Client: My target is the type II toxin-antitoxin system RelE/ParE family toxin from Collinsella tanakaei.

Target sequence: MRAVFSDAAVEDLESIERYILSYRDEPFLERFEEGLAALVRSIAERPWSRPVYQFPPGAEPTMEYRSANTYNYKVFYRVDEPSDTVIVYRILHVRSDFTRVF

Starting antibody Fv, each chain numbered sequentially: VH: EVQLVESGGGVVQPGRSLRLSCAASGFLFELKAMHWVRQAPGKGLEWVAVIKRNSDTIYYADSVKGRFTISRDNSKSTLYLQMNNLRAEDTAVYYCARALYYYSGDSGKKSSVLIYWGQGTLVTVSS VL: QSVLTQPPSVSAAPGQKVTISCSGSSSNIGRYAVSWYQQLPGTAPKLLIYDNSLRLSGIPDRFSGSKSGTSATLGITGLQTGDEADYYCGTDDGSGDRWVFGGGTKLTVL

Predicted complex (target, then binder):
């Protein structure tokens, strides 16, 4: 499948990159970007291999999201079979309150 | 490792065409704005063109507008510069560079920075 | 002509301090954050400073940046012979879709 990114996911990624740069940690920024690219390729190749994320009862969003981790970040995505597309919706730090952003 | 590798430079006669490539690796190329920047021998850096993600926004420097075309192939992680009607003043090392967009901590204004650069490819336009 | 104005050259002895100015307009430096680039002889440019004053990872704190109005300044203290390079300021211009550079400043360490 091909991968596309929501506007929110693009903004998430830009915020993460700026955050890493603010600590002057260019070596980690390079590893993170490479790891994220590899994760997105893996998701696009095997889109159903990752679990559906289980939100707390009463806090479920209207749609189901699958998730996968790289470093301290979680990628939330859906599979759109009619378009043969993986849609990355959010890229969030694992300590974020996910119920506030869906 | 993040890498940008330019190729396709060479010696060409005025009025001819040349196509440059920039092979990218180590990041999600399709999500990044990409630039071409050139440097004539012994001169400073001159911005040439930008292409935003998904090829949705393109801008050129006035010195190349109408002669150069920036493009990208996201499936190959490759940036291109088609250079037509070349002139002696187009002689330069051509670099590709990757932009990062962010909101300034000082002003809150959306700004960009050219965070990664290739090593360049030389274009010489002479008879 | 470069859109942003820098002195063509500056020089100082090892251990000394220099400043490199970058003068622009309300459509560029007055609106957008400035970044600074070092180009060592025979090499590609590399980013030093972005968001006016933030050093990239691995850049020593003797490099500093600031911005006031439509002007930006790169400061280098404790000069070393390895600092001999060309230095460029750069920023967005107009509606934020174009990029502009300064003309570059050649730093010579005597």
């Amino acid at each position: 499948m091909r991968a596309v990114f929501s506007d929110a996911a693009v903004e998430d990624l830009e915020s993460i990159e700026r955050y890493i740069l603010s600590y002057r940690d260019e070596p980690f920024l390079e590893r993170f970007e490479e790891g994220l690219a590899a994760l997105v390729r893996s998701i696009a190749e095997r889109p159903w291999s990752r679990p559906v994320y289980q939100f707390p009862p009463g806090a479920e969003p209207t749609m189901e999201y699958r998730s996968a981790n790289t470093y301290n970040y979680k990628v939330f995505y859906r599979v759109d079979e009619p378009s043969d597309t993986v849609i990355v919706y959010r890229i969030l730090h694992v300590r974020s309150d996910f119920t506030r952003v869906f | 490792e993040v890498q940008l590798v330019e190729s396709g430079g060479g010696v060409v006669q005025p009025g001819r065409s040349l196509r440059l490539s920039c092979a990218a690796s180590g990041f999600l190329f399709e999500l990044k704005a990409m630039h071409w920047v050139r440097q004539a021998p012994g001169k400073g850096l001159e911005w040439v063109a930008v292409i935003k993600r998904n090829s949705d926004t393109i801008y050129y420097a006035d010195s190349v507008k109408g002669r150069f075309t920036i493009s990208r192939d996201n499936s190959k992680s490759t940036l291109y510069l088609q250079m037509n009607n070349l002139r002696a003043e187009d002689t330069a090392v051509y670099y590709c560079a990757r932009a990062l967009y962010y909101y300034s901590g000082d002003s809150g204004k959306k700004s960009s920075v050219l965070i990664y650069w290739g090593q360049g490819t030389l274009v010489t336009v002479s008879s | 002509q470069s859109v942003l104005t820098q002195p063509p050259s500056v020089s100082a002895a090892p251990g000394q301090k220099v400043t490199i100015s970058c003068s622009g307009s309300s459509s560029n430096i007055g609106r957008y954050a400035v970044s600074w680039y070092q180009q060592l002889p025979g090499t590609a440019p590399k980013l030093l400073i972005y968001d006016n004053s933030l050093r990239l990872s691995g850049i020593p704190d003797r490099f500093s940046g600031s911005k006031s109005g439509t002007s930006a300044t790169l400061g280098i203290t404790g000069l070393q012979t390895g600092d001999e390079a060309d230095y460029y300021c750069g920023t967005d211009d107009g509606s934020g879709d174009r990029w502009v550079f300064g003309g570059g400043t050649k730093l010579t360490v005597l």

Consultant: The structures and binding effects here are computed predictions, not experimental measurements.

Client: For the first trial, tell me what VH Tyr103Arg does to affinity.

Consultant: It raises predicted affinity, so this becomes the parent sequence. Both residues at this CDR-H3 position only graze target Arg18, which leaves the gain unexplained. A positive charge may suit the nearby acidic surface, including target Glu11.

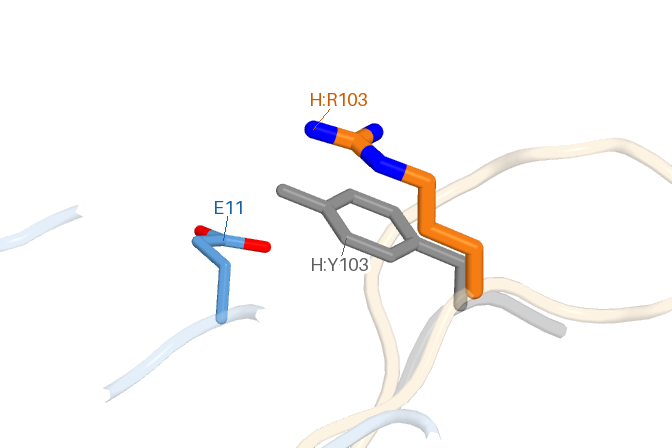
VH Tyr103Arg with target Glu11; old side chains are gray, new ones orange and target residues blue. Here and below, any dashes link polar atoms that lie close in one sampled model; the text goes by what most predictions agree on, which may be fewer bonds.

Client: Are VH Leu28Trp, Tyr101His and Ile115Leu together likely to reinforce the interaction?

Consultant: No, they likely undermine it. In CDR-H1, Leu28 nestles against target Phe5, Leu36, Ala37 and Val40. Trp loses Leu36, and VH Gly26, Phe27 and Tyr116 lose contacts too, suggesting awkward bulk. In CDR-H3, His101 skims target Glu14 as Tyr did, while Leu115 settles against target Leu21.

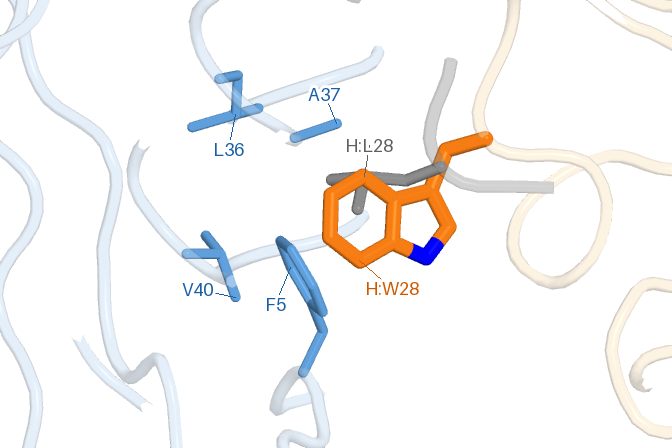
VH Leu28Trp with target Phe5, Leu36, Ala37 and Val40.

Client: After the VH Tyr101Glu mutation alone, does binding go down?

Consultant: No, predicted binding stays about level, and the parent stands. Glu puts a like charge near target Glu14, while VL Tyr50 gains a hydrogen bond to target Arg18's backbone. Position 101 seems tolerant.

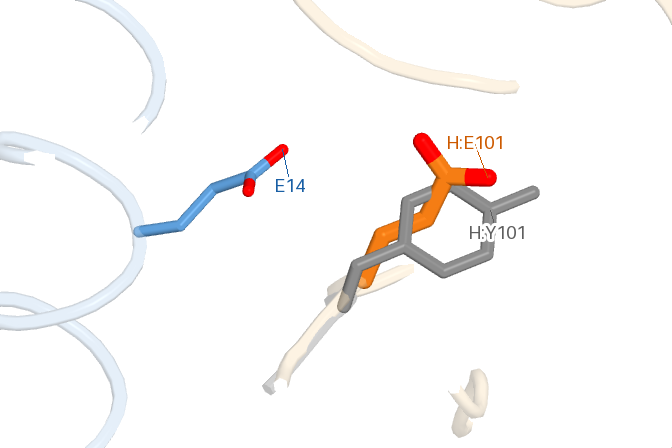
VH Tyr101Glu with target Glu14.

Client: What does VH Lys110Asn do to affinity?

Consultant: It lowers it in the model. This CDR-H3 lysine forms salt bridges with target Glu11 and Glu14. Shorter, uncharged Asn makes no lasting contact, so those bridges appear to matter.

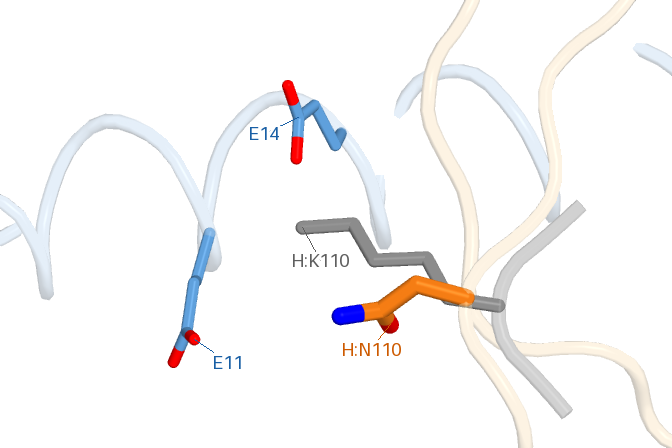
VH Lys110Asn with target Glu11 and Glu14.

Client: Is the interaction likely to be reinforced by VH Leu28Asp, Arg53Lys and Tyr101Arg?

Consultant: No, it is likely undermined severely. The antibody cannot be placed reliably, so the new contacts are unknown. Asp28 would bring charge to the hydrophobic patch, and Lys53 could disturb CDR-H2's salt bridge to target Asp7, but neither is tested alone.

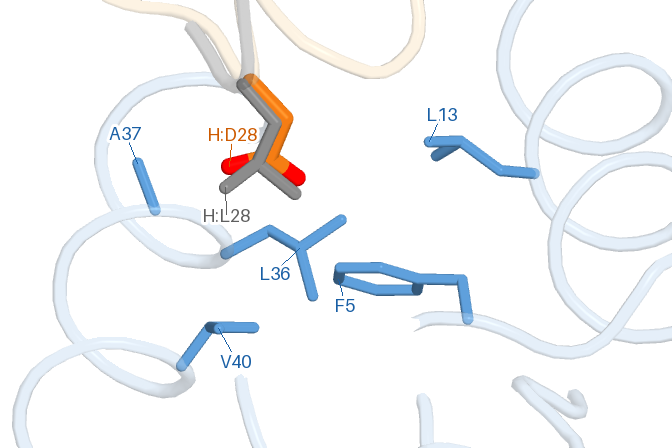
VH Leu28Asp, overlaid on the parent's pose, with target Phe5, Leu13, Leu36, Ala37 and Val40.

Client: Does binding drop after VH Leu28Gln and Tyr116Leu?

Consultant: Yes, predicted binding drops sharply. Polar Gln28 keeps target Phe5 and Ala37 but loses Leu36 and Val40. In CDR-H3, Leu116 gives up the tyrosine's packing against target Glu30. Either loss could contribute.

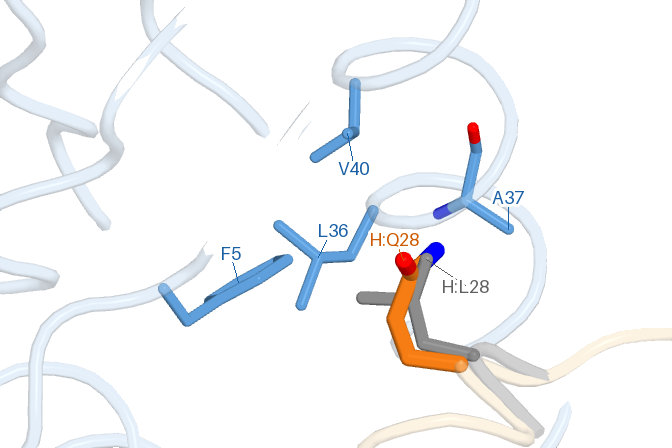
VH Leu28Gln with target Phe5, Leu36, Ala37 and Val40.

Client: Tell me what VH Lys32Tyr and Tyr101Arg, with VL Leu56Arg, do to affinity.

Consultant: They raise predicted affinity, and all enter the parent sequence. In CDR-H1, Tyr32 replaces a salt bridge to target Glu17 with a hydrogen bond and packing against it. VH Arg101 still just brushes target Glu14, and Arg56 in CDR-L2 rests on target Leu21 as Leu did. Tyr32 is a plausible contributor, though the credit belongs to the set.

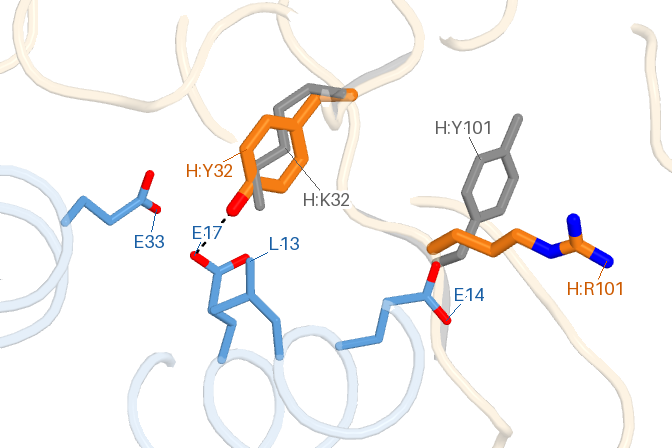
VH Lys32Tyr and Tyr101Arg with target Leu13, Glu14, Glu17 and Glu33.

Client: Would VH Leu28Met and Tyr32His strengthen the interaction?

Consultant: No, they likely weaken it. Met28 is hydrophobic yet misses target Leu36, so shape may count too. The smaller His32 only grazes target Leu13 and Glu17, losing the tyrosine's hydrogen bond and packing.

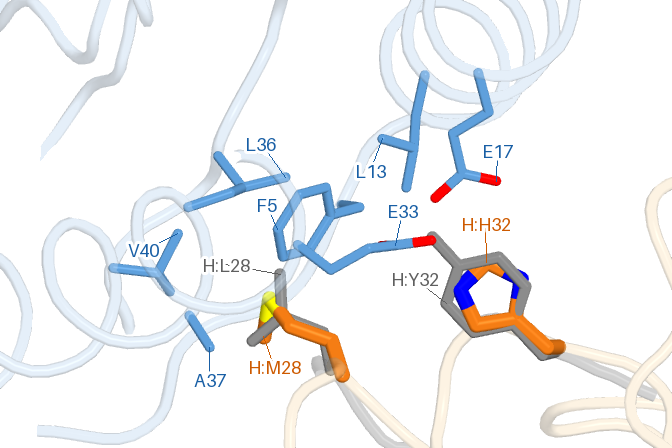
VH Leu28Met and Tyr32His with target Phe5, Leu13, Glu17, Glu33, Leu36, Ala37 and Val40.

Client: After VH Arg101Tyr and VL Ser57Trp, does binding go down?

Consultant: Yes, steeply, in the prediction. Position 101 stays marginal. In CDR-L2, Ser57 hydrogen-bonds to the backbone of target Leu21 and Tyr23. Trp spreads across target Ser22 through Asp25 but loses the Tyr23 bond, and VL Tyr50 stops packing against target Ser22. More contact need not mean a better fit.

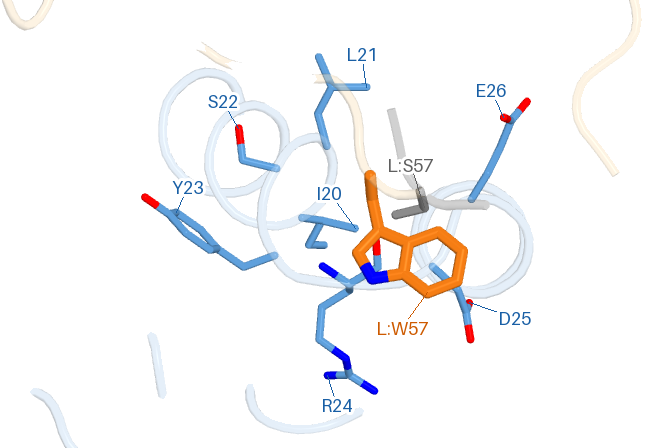
VL Ser57Trp with target Ile20, Leu21, Ser22, Tyr23, Arg24, Asp25 and Glu26.

Client: How does VH Gly26Leu affect affinity?

Consultant: Predicted affinity is essentially unchanged, so Gly stays. This CDR-H1 position trades a backbone hydrogen bond with target Glu34 for side-chain packing against it, apparently an even exchange.

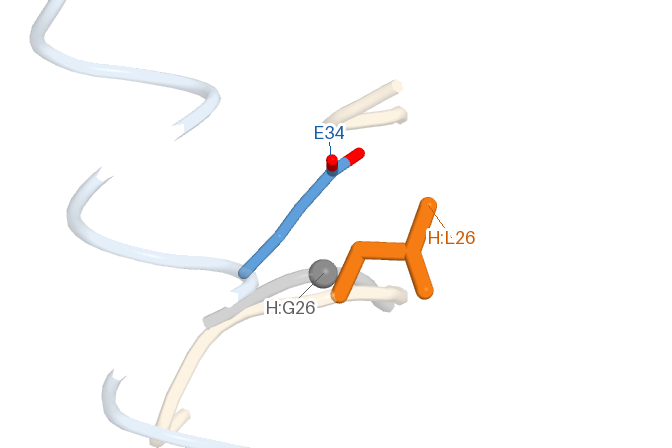
VH Gly26Leu with target Glu34.

Client: Are VH Gly26Phe and Arg103Lys, plus VL Asp51Gln, likely to reinforce the interaction?

Consultant: No, they likely weaken it greatly. Phe26 keeps the backbone bond and packs against target Glu34, but VH Phe27 loses target Glu33. Lys103 lacks the backbone hydrogen bond that Arg makes to target Arg18 in this parent. In CDR-L2, neutral Gln51 reduces a salt bridge with Arg18 to a hydrogen bond. The blame cannot be separated.

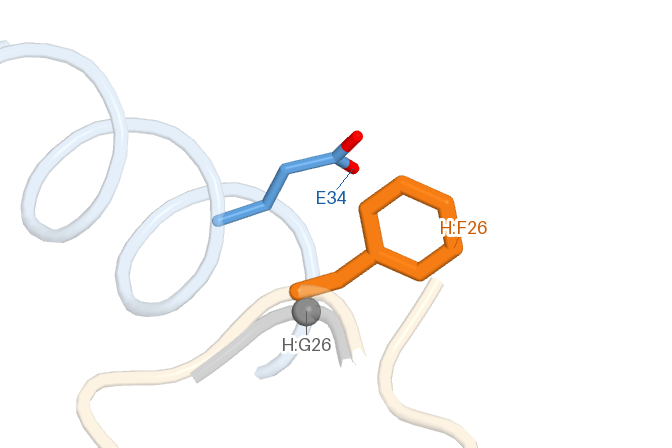
VH Gly26Phe with target Glu34.

Client: Does binding fall with VH Arg103Asp and Lys110Asn?

Consultant: Yes, a large fall is predicted. Asp103 loses target Arg18 and only skims Val10, while Asn110 again forfeits the salt bridges. The antibody shifts, gaining some packing elsewhere but pulling VH Glu1, Val2 and Gly26 off target Glu30 and Glu34. Making CDR-H3 so much more negative probably suits this acidic face poorly.

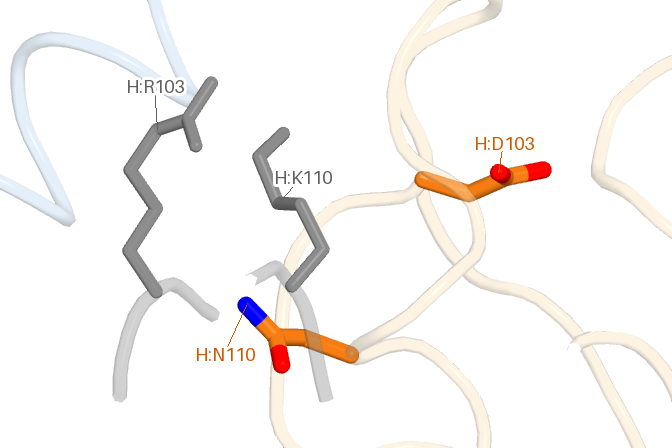
VH Arg103Asp and Lys110Asn, with the parent overlaid on the new pose and no target residue near enough to draw.

Client: Tell me what VH Arg101Glu and VL Leu54Glu do to affinity.

Consultant: They raise it in the model, and both join the parent sequence. Glu101 sits near like-charged target Glu14, Glu54 in CDR-L2 lightly touches target Arg18 and Ser22, and VH Tyr32 gains a hydrogen bond to target Glu33. That bond or attraction toward Arg18 may help, but the mutated residues' own contacts explain little.

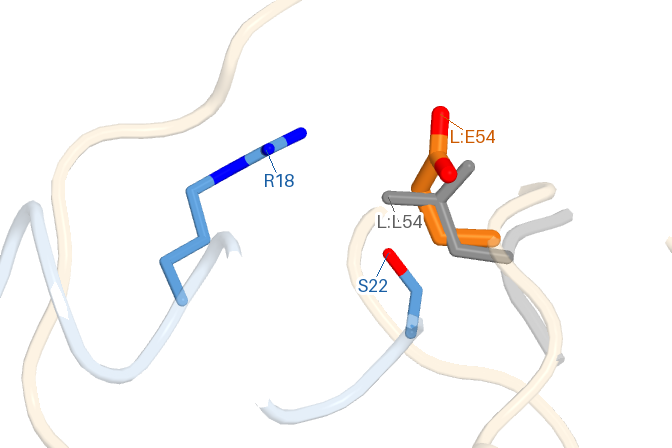
VL Leu54Glu with target Arg18 and Ser22.

Client: Is the interaction likely to be reinforced by VH Arg103Trp and Tyr116Ile?

Consultant: No, it is likely undermined. Arg103 now has a salt bridge to target Glu11, which Trp replaces with hydrogen bonds to Glu11 and Arg18. Ile116 loses the tyrosine's packing against target Glu30 and Glu33 and its hydrogen bond to Glu33. VH Arg53 also lets go of target Asp7.

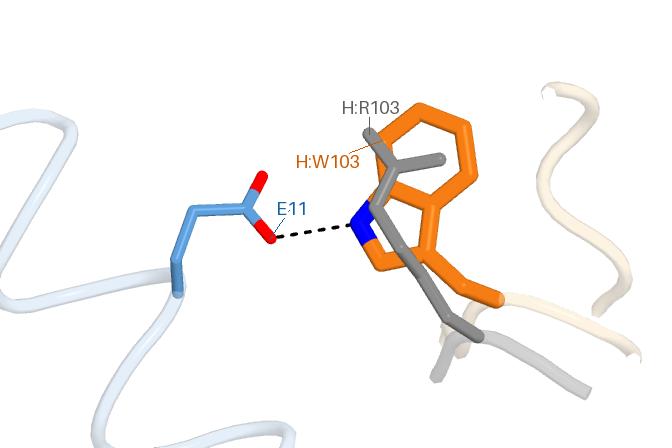
VH Arg103Trp with target Glu11.

Client: After VH Phe27Arg, does binding go down?

Consultant: Yes, it is predicted to. This CDR-H1 position leaves target Glu33 for Ala37, bringing a positive charge near target Arg41. VH Leu28 loses target Val40, and VH Arg98 loses its salt bridge to target Glu17. Repulsion and disturbed packing are plausible causes.

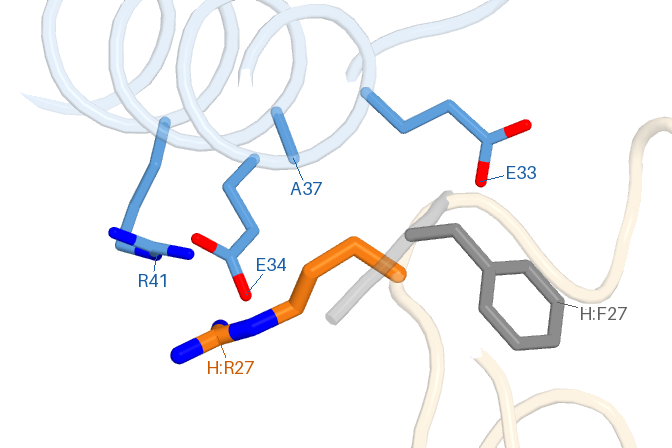
VH Phe27Arg with target Glu33, Glu34, Ala37 and Arg41.

Client: What do VH Asn54Asp, Glu101Tyr and Gly105Asn do to affinity?

Consultant: They leave predicted affinity about the same, so the parent stands. Position 54 in CDR-H2 stays clear of the target, and 105 in CDR-H3 still just brushes target Arg18. Tyr101 packs against target Glu14 and VL Tyr50 gains a hydrogen bond to Arg18, but VH Tyr32 loses its bond to target Glu33. These changes may cancel.

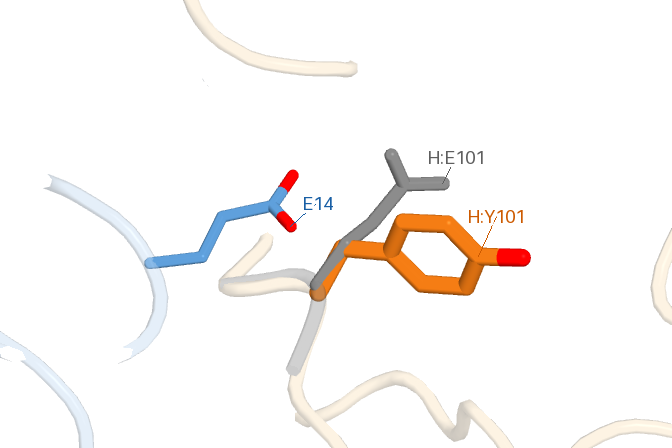
VH Glu101Tyr with target Glu14.

Client: Which design is best overall?

Consultant: The one carrying VH Lys32Tyr, Tyr101Glu and Tyr103Arg with VL Leu54Glu and Leu56Arg. It is predicted to bind far better than the start, with a confidently modelled interface.

Its sequence: VH: EVQLVESGGGVVQPGRSLRLSCAASGFLFELYAMHWVRQAPGKGLEWVAVIKRNSDTIYYADSVKGRFTISRDNSKSTLYLQMNNLRAEDTAVYYCARALEYRSGDSGKKSSVLIYWGQGTLVTVSS VL: QSVLTQPPSVSAAPGQKVTISCSGSSSNIGRYAVSWYQQLPGTAPKLLIYDNSERRSGIPDRFSGSKSGTSATLGITGLQTGDEADYYCGTDDGSGDRWVFGGGTKLTVL

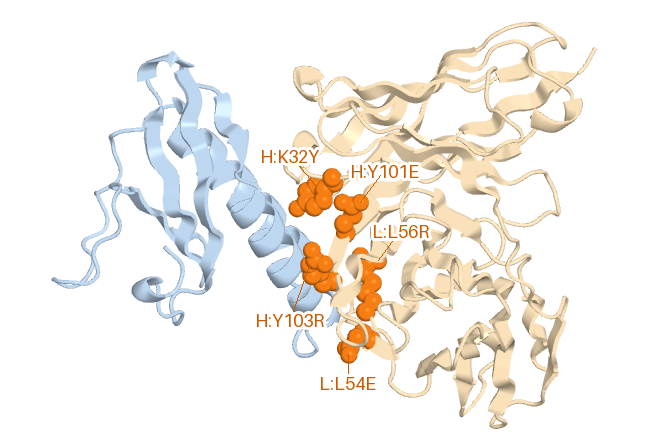
The final complex, with the target pale blue, the antibody pale orange and side chains that differ from the start as orange spheres.

Client: What does this target want from a binder?

Consultant: The predictions favor leucine at VH 28 for the hydrophobic patch of target Phe5, Leu36, Ala37 and Val40. Every replacement fares worse, though always alongside other mutations.

The target's acidic residues favor long, positive side chains: VH Arg53 for Asp7, VH Arg103 and Lys110 around Glu11 and Glu14, and VH Arg98 for Glu17 and Glu33. Aromatic VH Phe27, Tyr32 and Tyr116 pack along Glu17, Glu30 and Glu33, with the tyrosines adding hydrogen bonds. Target Arg18 suits acidic VL Asp51, and the backbone around target Leu21 suits small, polar VL Ser57.

VH 101 looks tolerant. The predictions argue against removing the charge at VH 110 or placing one near target Arg41 through VH Phe27Arg. Less directly, they discourage polar or oversized residues at VH 28, aliphatic ones at VH 116 and bulk at VL 57.